# Side-chain substitutions in a minibinder against a tail assembly chaperone

The target is a tail assembly chaperone, or possibly one domain of it. Its binding site combines a hydrophobic patch with charged neighbours and loops from both ends of the chain.

Target sequence: MARLSAPQVLVLVEQPGSDDLTEYTVQTDNRDAIQWDVSRGRRGWPRFDEAPMLYMTFLAWHAMHRTGATRQSFDEFMAAAVEVKVLDQDGNAVDPADATADDVLANPTQPAAVTG

The starting design is a helical minibinder of 94 residues: MSRRSAIAQFLRDLRRGRYSERELRDFARDLRREYRREGRELGEILDTLERQLLYIARNGGRAINNGQLFILYLIFNLYPDILDFARDFFRRHR

This is the structural model for those sequences.
């Protein structure tokens, strides 16, 4: 295995005193993942599989903070970040519904209307 | 093959019981070794992945709920090289 990639995250941030949202495309790297592990342990935050949106919001914030794109604390940023999404290699937002709507992932014996 | 199709195929194979618990444990071990060799820190993500894979191996693919499938799908989109490593691993070890 040659190189390991790092996530790119899209975040929509609410502007103070406005309903308008600013969209940021944020390239993260290993430094952000390291700081997640450190911060989660210190702060007692939920695991990734319990709070995946917290993980992605933190990565975006930390990358923006270390590059100077935001001066907000994480708590301030999290309160303003109304939406977060991971981007695939083509730059397209990954829709959580795609994971459950894909017929190839469905168990053939599972009722689609109930689980869908 | 597109990335989405490759993820879907791997998750379908997991759900259908294609990989043994031993194979999944060996995969998780080798993946951690590769990350350590490259100086990458994804400890909590790799812990989550391992827990999900071993749960599937121990309880069978029919035990997987949609929340667990979503988490695995998200990991492979966040870190697509993990899927590439898995495809290479299971090709070499079959």
């Amino acid at each position: 295995m040659a190189r390991l990639s790092a996530p790119q995250v899209l975040v929509l941030v609410e502007q103070p005193g406005s309903d308008d949202l600013t969209e940021y495309t944020v390239q993260t790297d290993n430094r952000d993942a390291i700081q997640w592990d450190v911060s989660r342990g210190r702060r007692g935050w939920p695991r990734f599989d319990e709070a995946p949106m917290l993980y992605m919001t933190f990565l975006a914030w930390h990358a923006m903070h270390r590059t100077g794109a935001t001066r907000q604390s994480f708590d301030e940023f999290m309160a303003a970040a109304v939406e977060v999404k991971v981007l695939d290699q083509d730059g397209n937002a990954v829709d959580p519904a795609d994971a459950t709507a894909d017929d190839v992932l469905a168990n053939p014996t599972q009722p689609a209307a109930v689980t869908g | 093959m597109s990335r989405r199709s490759a993820i879907a195929q791997f998750l379908r194979d997991l759900r259908r019981g294609r990989y043994s618990e031993r194979e999944l444990r060996d995969f998780a071990r080798d993946l951690r070794r590769e990350y350590r060799r490259e100086g990458r820190e994804l400890g909590e993500i790799l812990d989550t992945l391992e827990r999900q894979l071993l749960y599937i191996a121990r309880n069978g693919g029919r035990a997987i709920n949609n929340g667990q499938l979503f988490i695995l799908y998200l990991i492979f989109n966040l870190y697509p090289d993990i899927l590439d490593f898995a495809r290479d691993f299971f090709r070499r070890h079959r």

Binder helices 3 and 4 initially cover the patch around target Phe48, Pro52 and Tyr55, while helix 1 reaches toward target Leu105. Every structure and binding effect described here is a computed prediction, not a measurement. Each round makes one substitution in the parent, the best design so far.

1. What does Phe85Trp do in binder helix 5? Result: It is predicted to be neutral. Neither aromatic ring keeps a lasting contact with the target, so the extra bulk appears to add nothing to the interface. The parent keeps Phe85.

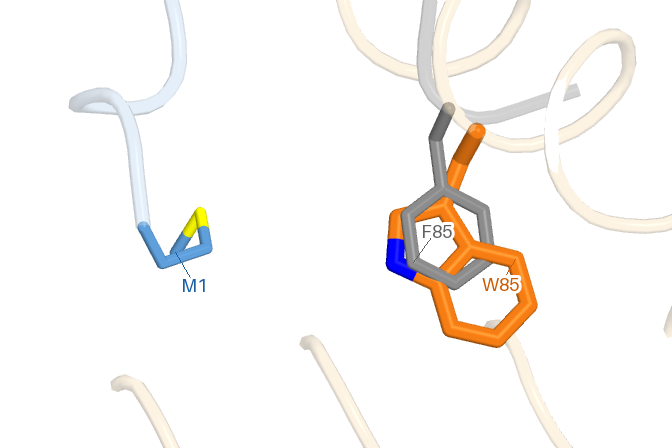
Phe85Trp near target Met1, with the old side chain in gray, the new one in orange and the target residue in blue. Throughout, dashed lines are the polar contacts of just the one model drawn; a bond that most other predictions lack is treated as absent in the text.

2. How does Leu11Glu fare in helix 1? Result: It is predicted to impair binding severely and is dropped. Leu11 has no persistent target partner, and the variant cannot be placed reliably, so contacts do not explain the loss. A hydrophobic side chain here may help position helix 1.

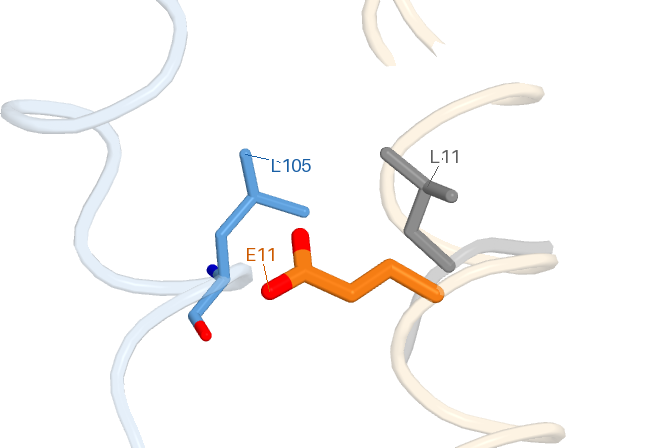
Leu11Glu near target Leu105, with the variant overlaid on the parent's pose.

3. What follows from Ala8Leu, also in helix 1? Result: Predicted affinity increases greatly, and the variant becomes the parent. Ala8 only grazes target Val104, whereas leucine rests against target Ala99. Binder Arg4 and Arg12 gain contacts with target Asp98 and Leu105, respectively, and binder Tyr73 hydrogen-bonds to Asp98. Some contacts with target Leu4, Asp49 and Met56 lapse, but the longer nonpolar side chain probably seats helix 1 better against the target's C-terminal stretch.

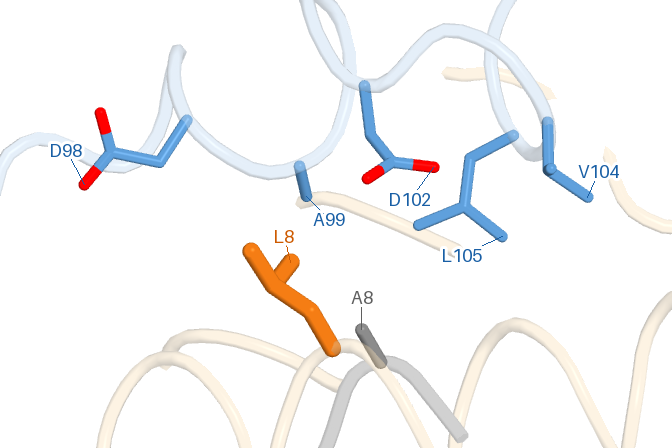
Ala8Leu with target Asp98, Ala99, Asp102, Val104 and Leu105.

4. What does an aromatic ring do in helix 1, with Leu11Phe? Result: The design performs about the same in silico, and Leu11 stays. In this parent, leucine touches target Leu105, while phenylalanine meets Val104 instead. One hydrophobic contact seems to stand in for another.

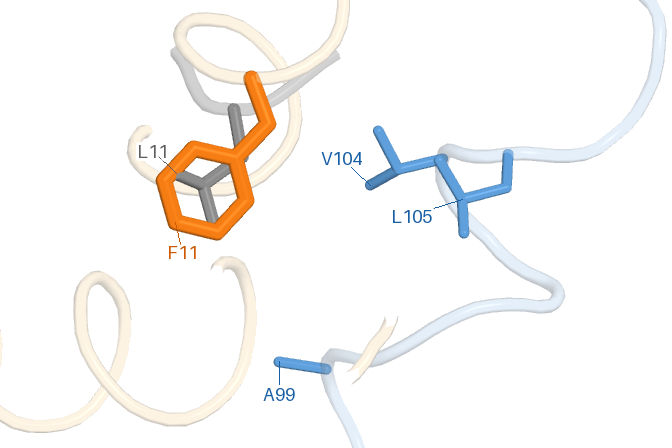
Leu11Phe with target Ala99, Val104 and Leu105.

5. How does helix 4 respond to Leu78Arg? Result: The predicted loss is large, so Leu78 remains. Leucine nestles among target Pro7, Phe48, Tyr55, Met56 and Val86. Arginine holds none of these contacts, and the binder adopts another pose, plausibly because burying a charge in this nonpolar pocket is costly.

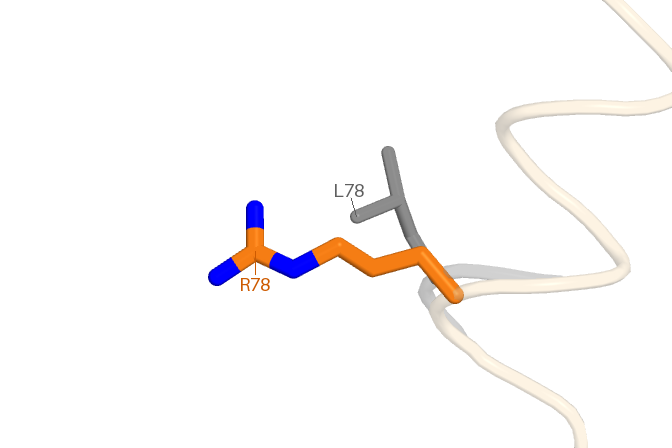
Leu78Arg, with the parent binder overlaid on the variant's pose and no target residue near enough to draw.

6. Does shortening an amide in helix 3, with Gln52Asn, matter? Result: Predicted affinity is essentially unchanged, and the parent stands. Gln52 only brushes target Asp49, and asparagine has no regular partner, so there is apparently little to lose.

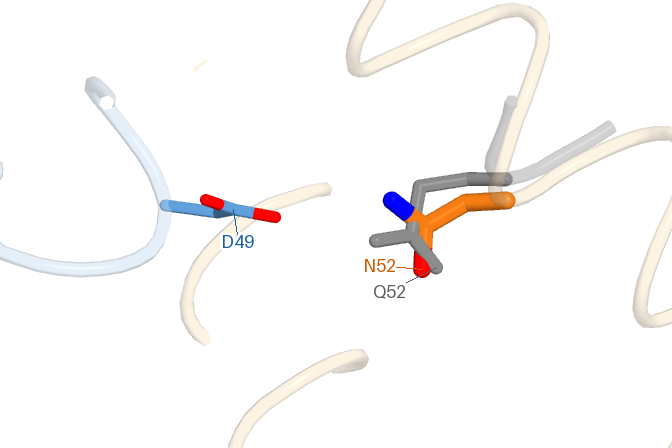
Gln52Asn beside target Asp49.

7. What is the effect of Ile71Gln in helix 4? Result: It is predicted to be strongly deleterious and is set aside. Isoleucine lies against target Phe48, Asp49 and Pro52. Glutamine keeps Asp49 and hydrogen-bonds to its backbone, but loses both rings. The new bond seems a poor exchange for that nonpolar packing.

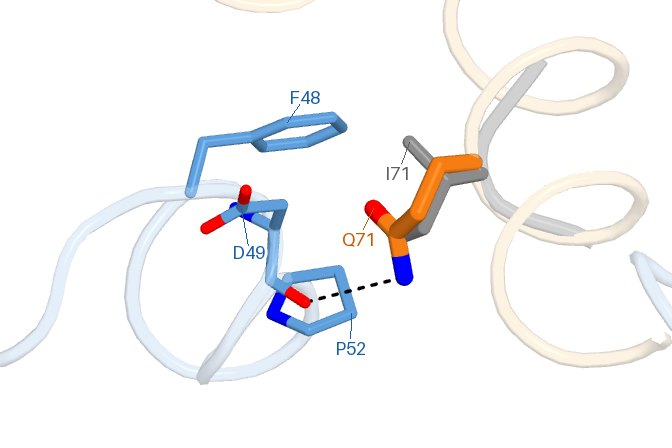
Ile71Gln with target Phe48, Asp49 and Pro52.

8. What happens with Leu74Trp, one turn along helix 4? Result: The variant underperforms badly in silico, and Leu74 stays. Leucine fits against target Phe48, Pro52 and Pro96, while the tryptophan variant has no dependable placement. The indole may be too bulky for this space.

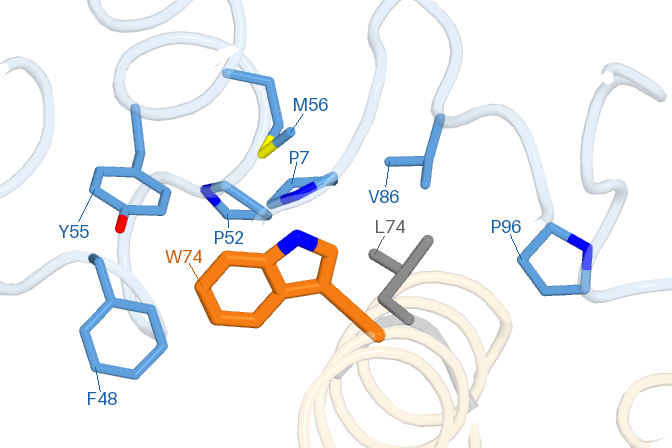
Leu74Trp with target Pro7, Phe48, Pro52, Tyr55, Met56, Val86 and Pro96.

9. How does Leu42Arg fare in the loop before helix 3? Result: It is predicted to be neutral and is not kept. Leucine skims target Ala33 and Asp37, and arginine makes similarly faint contact with Asn30 and Asp37. No salt bridge forms despite the nearby acid, suggesting a peripheral side chain.

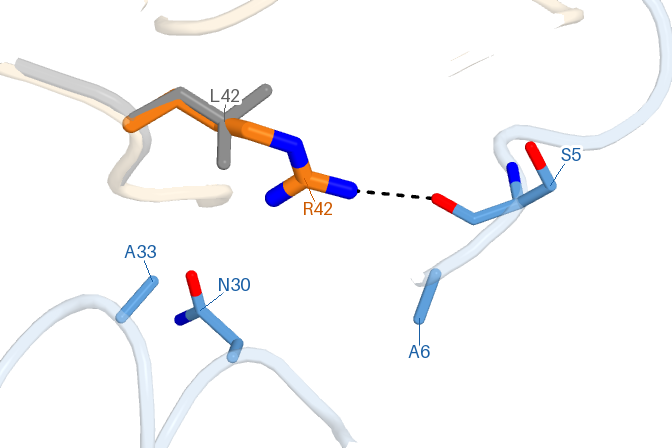
Leu42Arg with target Ser5, Ala6, Asn30 and Ala33.

10. What does Thr48Met do in helix 3? Result: Predicted affinity decreases sharply, so Thr48 remains. Threonine sits against target Asp49, while methionine leaves the binder's placement uncertain. A long side chain may not fit where the helix runs close to the target.

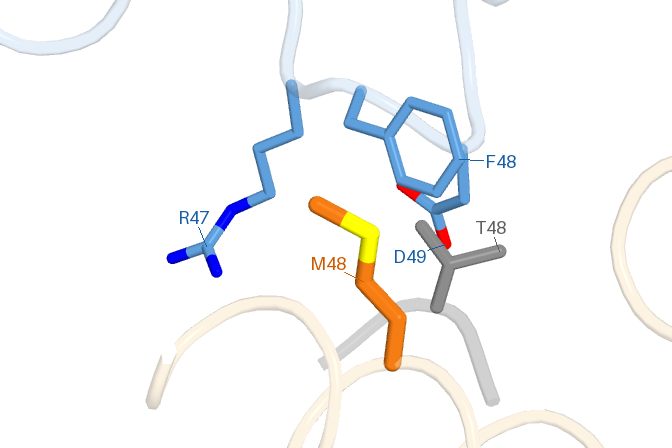
Thr48Met with target Arg47, Phe48 and Asp49.

11. What comes of exchanging positive side chains in helix 1, with Arg15Lys? Result: There is no clear predicted gain or loss, and Arg15 stays. Both residues lean on target Leu105 and hydrogen-bond to its backbone. Lysine adds a bond to the backbone of target Val104, but binder Asp81 loses one to target Ser5. Either donor appears to serve.

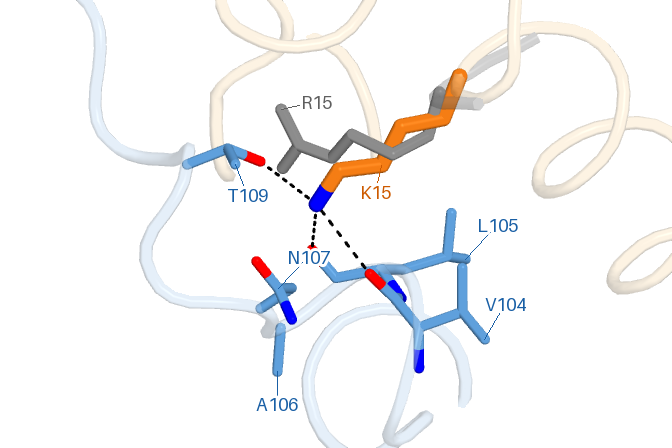
Arg15Lys with target Val104, Leu105, Ala106, Asn107 and Thr109.

12. How does Leu78Ala fare in helix 4? Result: It is predicted to impair binding and is discarded. Alanine loses leucine's contacts in the pocket around target Phe48 and Tyr55, and the pose changes. No charge is introduced this time, which suggests that filling the pocket matters in itself.

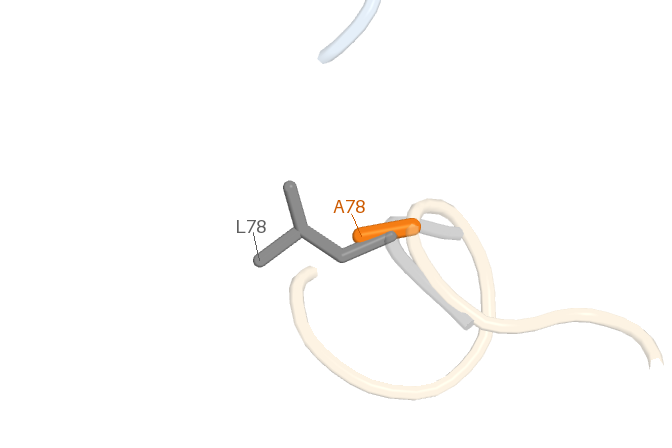
Leu78Ala, with the parent binder overlaid on the variant's pose and no target residue near enough to draw.

13. What does Arg4Lys change near the start of helix 1? Result: Predicted affinity holds steady, and the parent keeps Arg4. Both side chains lie against target Asp98 and form a salt bridge with it, so the shared positive charge probably makes them interchangeable.

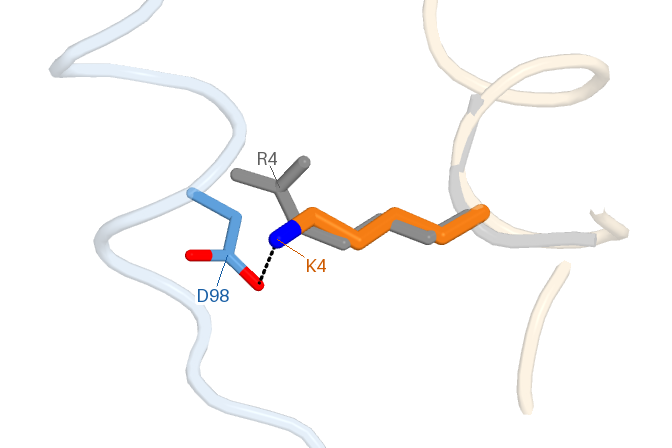
Arg4Lys beside target Asp98.

14. How does helix 3 respond to Thr48Ile? Result: The variant underperforms in silico and is dropped. Isoleucine keeps threonine's contact with target Asp49 and adds Phe48. However, the backbones of binder Gly43 and Glu44 lose their hydrogen bonds to target Asp37, and binder Glu41 leaves target Ile34. The added bulk may displace the start of the helix.

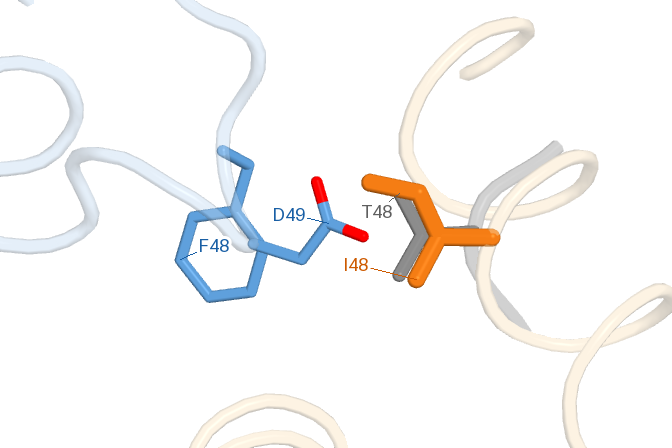
Thr48Ile with target Phe48 and Asp49.

15. What is the effect of Leu11Asn in helix 1? Result: A large predicted loss leaves the parent in place. Leucine touches target Leu105, whereas the asparagine variant yields no trustworthy pose. With glutamate also disfavored and phenylalanine tolerated, this position seems to need hydrophobic character, perhaps partly for the binder's own fold.

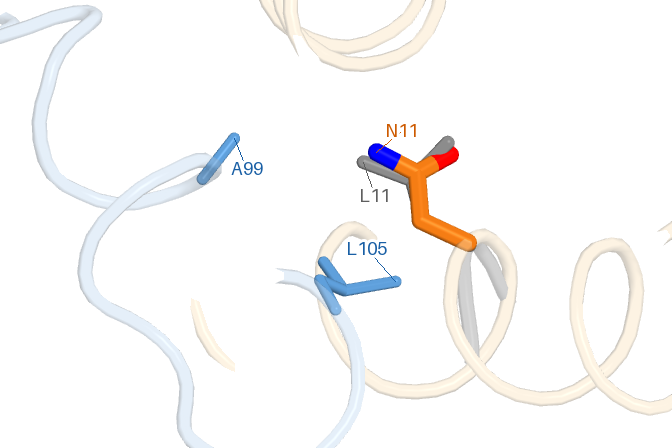
Leu11Asn near target Ala99 and Leu105, with the variant overlaid on the parent's pose.

16. What does Glu44Asp do at the start of helix 3? Result: It is predicted to improve binding and joins Leu8 in the new parent. Aspartate preserves glutamate's hydrogen bonds with target Trp36, Asp37 and Phe48. It also adds packing against Trp36 and a salt bridge with target Arg40. Neither this residue nor binder Glu41 now holds its negative charge close to target Asp37, so the shorter acid probably improves attraction while easing repulsion.

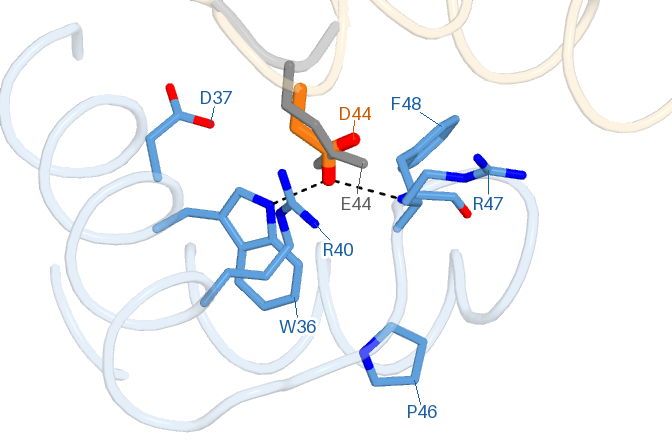
Glu44Asp with target Trp36, Asp37, Arg40, Pro46, Arg47 and Phe48.

17. How does Thr48Asn fare in helix 3? Result: It is predicted to be deleterious, and Thr48 stays. Asparagine retains the contacts threonine makes with target Phe48 and Asp49 in this parent, and adds a hydrogen bond to the Asp49 backbone. These contacts do not explain the loss, though all three replacements tried here are larger than threonine.

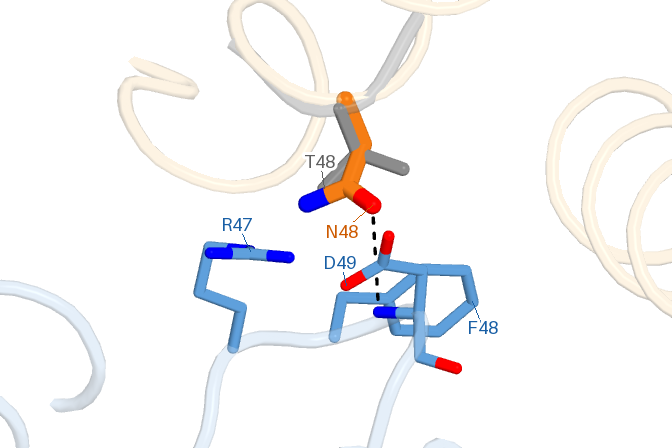
Thr48Asn with target Arg47, Phe48 and Asp49.

18. What follows from Leu74Gly in helix 4? Result: Predicted affinity decreases steeply, and the substitution is rejected. Leucine's contacts with target Phe48, Pro52 and Met56 vanish, and the binder sits differently. Glycine probably leaves a cavity and may also destabilize the helix.

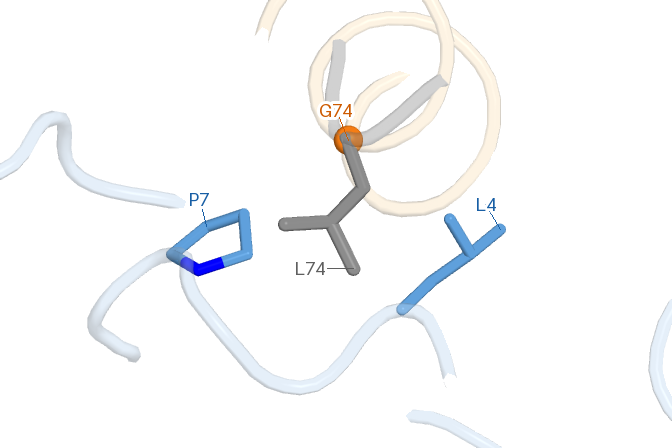
Leu74Gly with target Leu4 and Pro7, showing the parent binder overlaid on the variant's pose.

19. What does Leu78Met do in helix 4? Result: It is predicted to be neutral, so Leu78 remains. Methionine reaches target Pro7, Phe48, Tyr55 and Val86, missing only Met56 among leucine's partners. A flexible nonpolar chain of similar size appears to fill the pocket adequately.

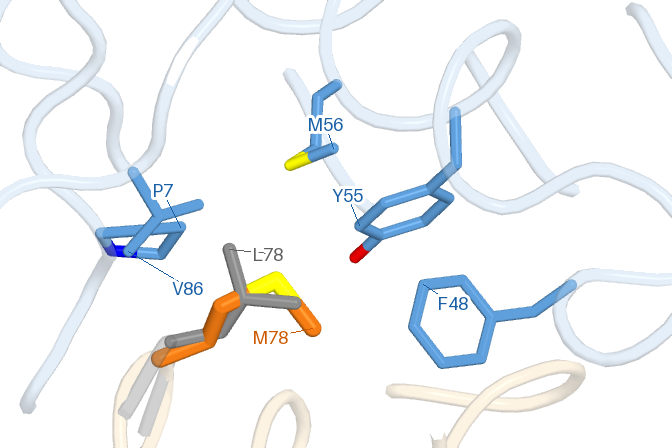
Leu78Met with target Pro7, Phe48, Tyr55, Met56 and Val86.

The best design overall is Ala8Leu/Glu44Asp, which far outperforms the starting design in silico and has a confidently predicted interface.

Final sequence: MSRRSAILQFLRDLRRGRYSERELRDFARDLRREYRREGRELGDILDTLERQLLYIARNGGRAINNGQLFILYLIFNLYPDILDFARDFFRRHR

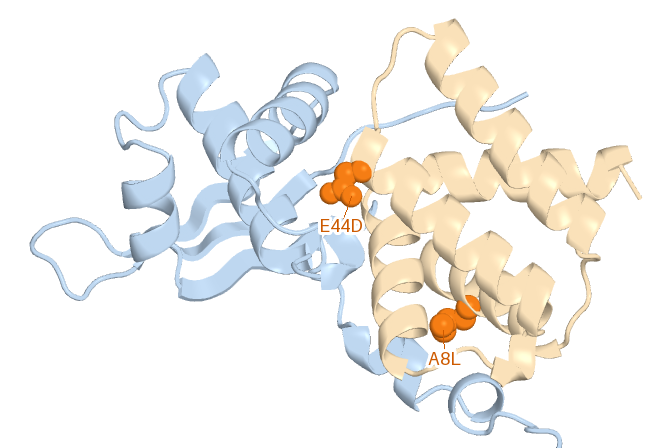
The final complex, with the target in pale blue, the binder in pale orange and the Ala8Leu/Glu44Asp side chains as orange spheres.

Against this target, the predictions favor medium-sized hydrophobic side chains over the patch around target Phe48: isoleucine at binder position 71, leucine at 74, and leucine or methionine at 78. On helix 1, they favor Leu8 against target Ala99 and leucine or phenylalanine at 11. Arginine or lysine serves at 4, facing target Asp98, and at 15, facing the backbone of target Leu105. On helix 3, they favor the short acid Asp44 beside target Arg40 and Trp36, along with the compact Thr48.

The substitutions to avoid, by the same predictions, are polar or charged residues at binder positions 11, 71 and 78, very small ones at 74 and 78, tryptophan at 74, and larger replacements for Thr48. Matching size and chemistry to each part of the surface appears to count for more than simply adding a contact or hydrogen bond.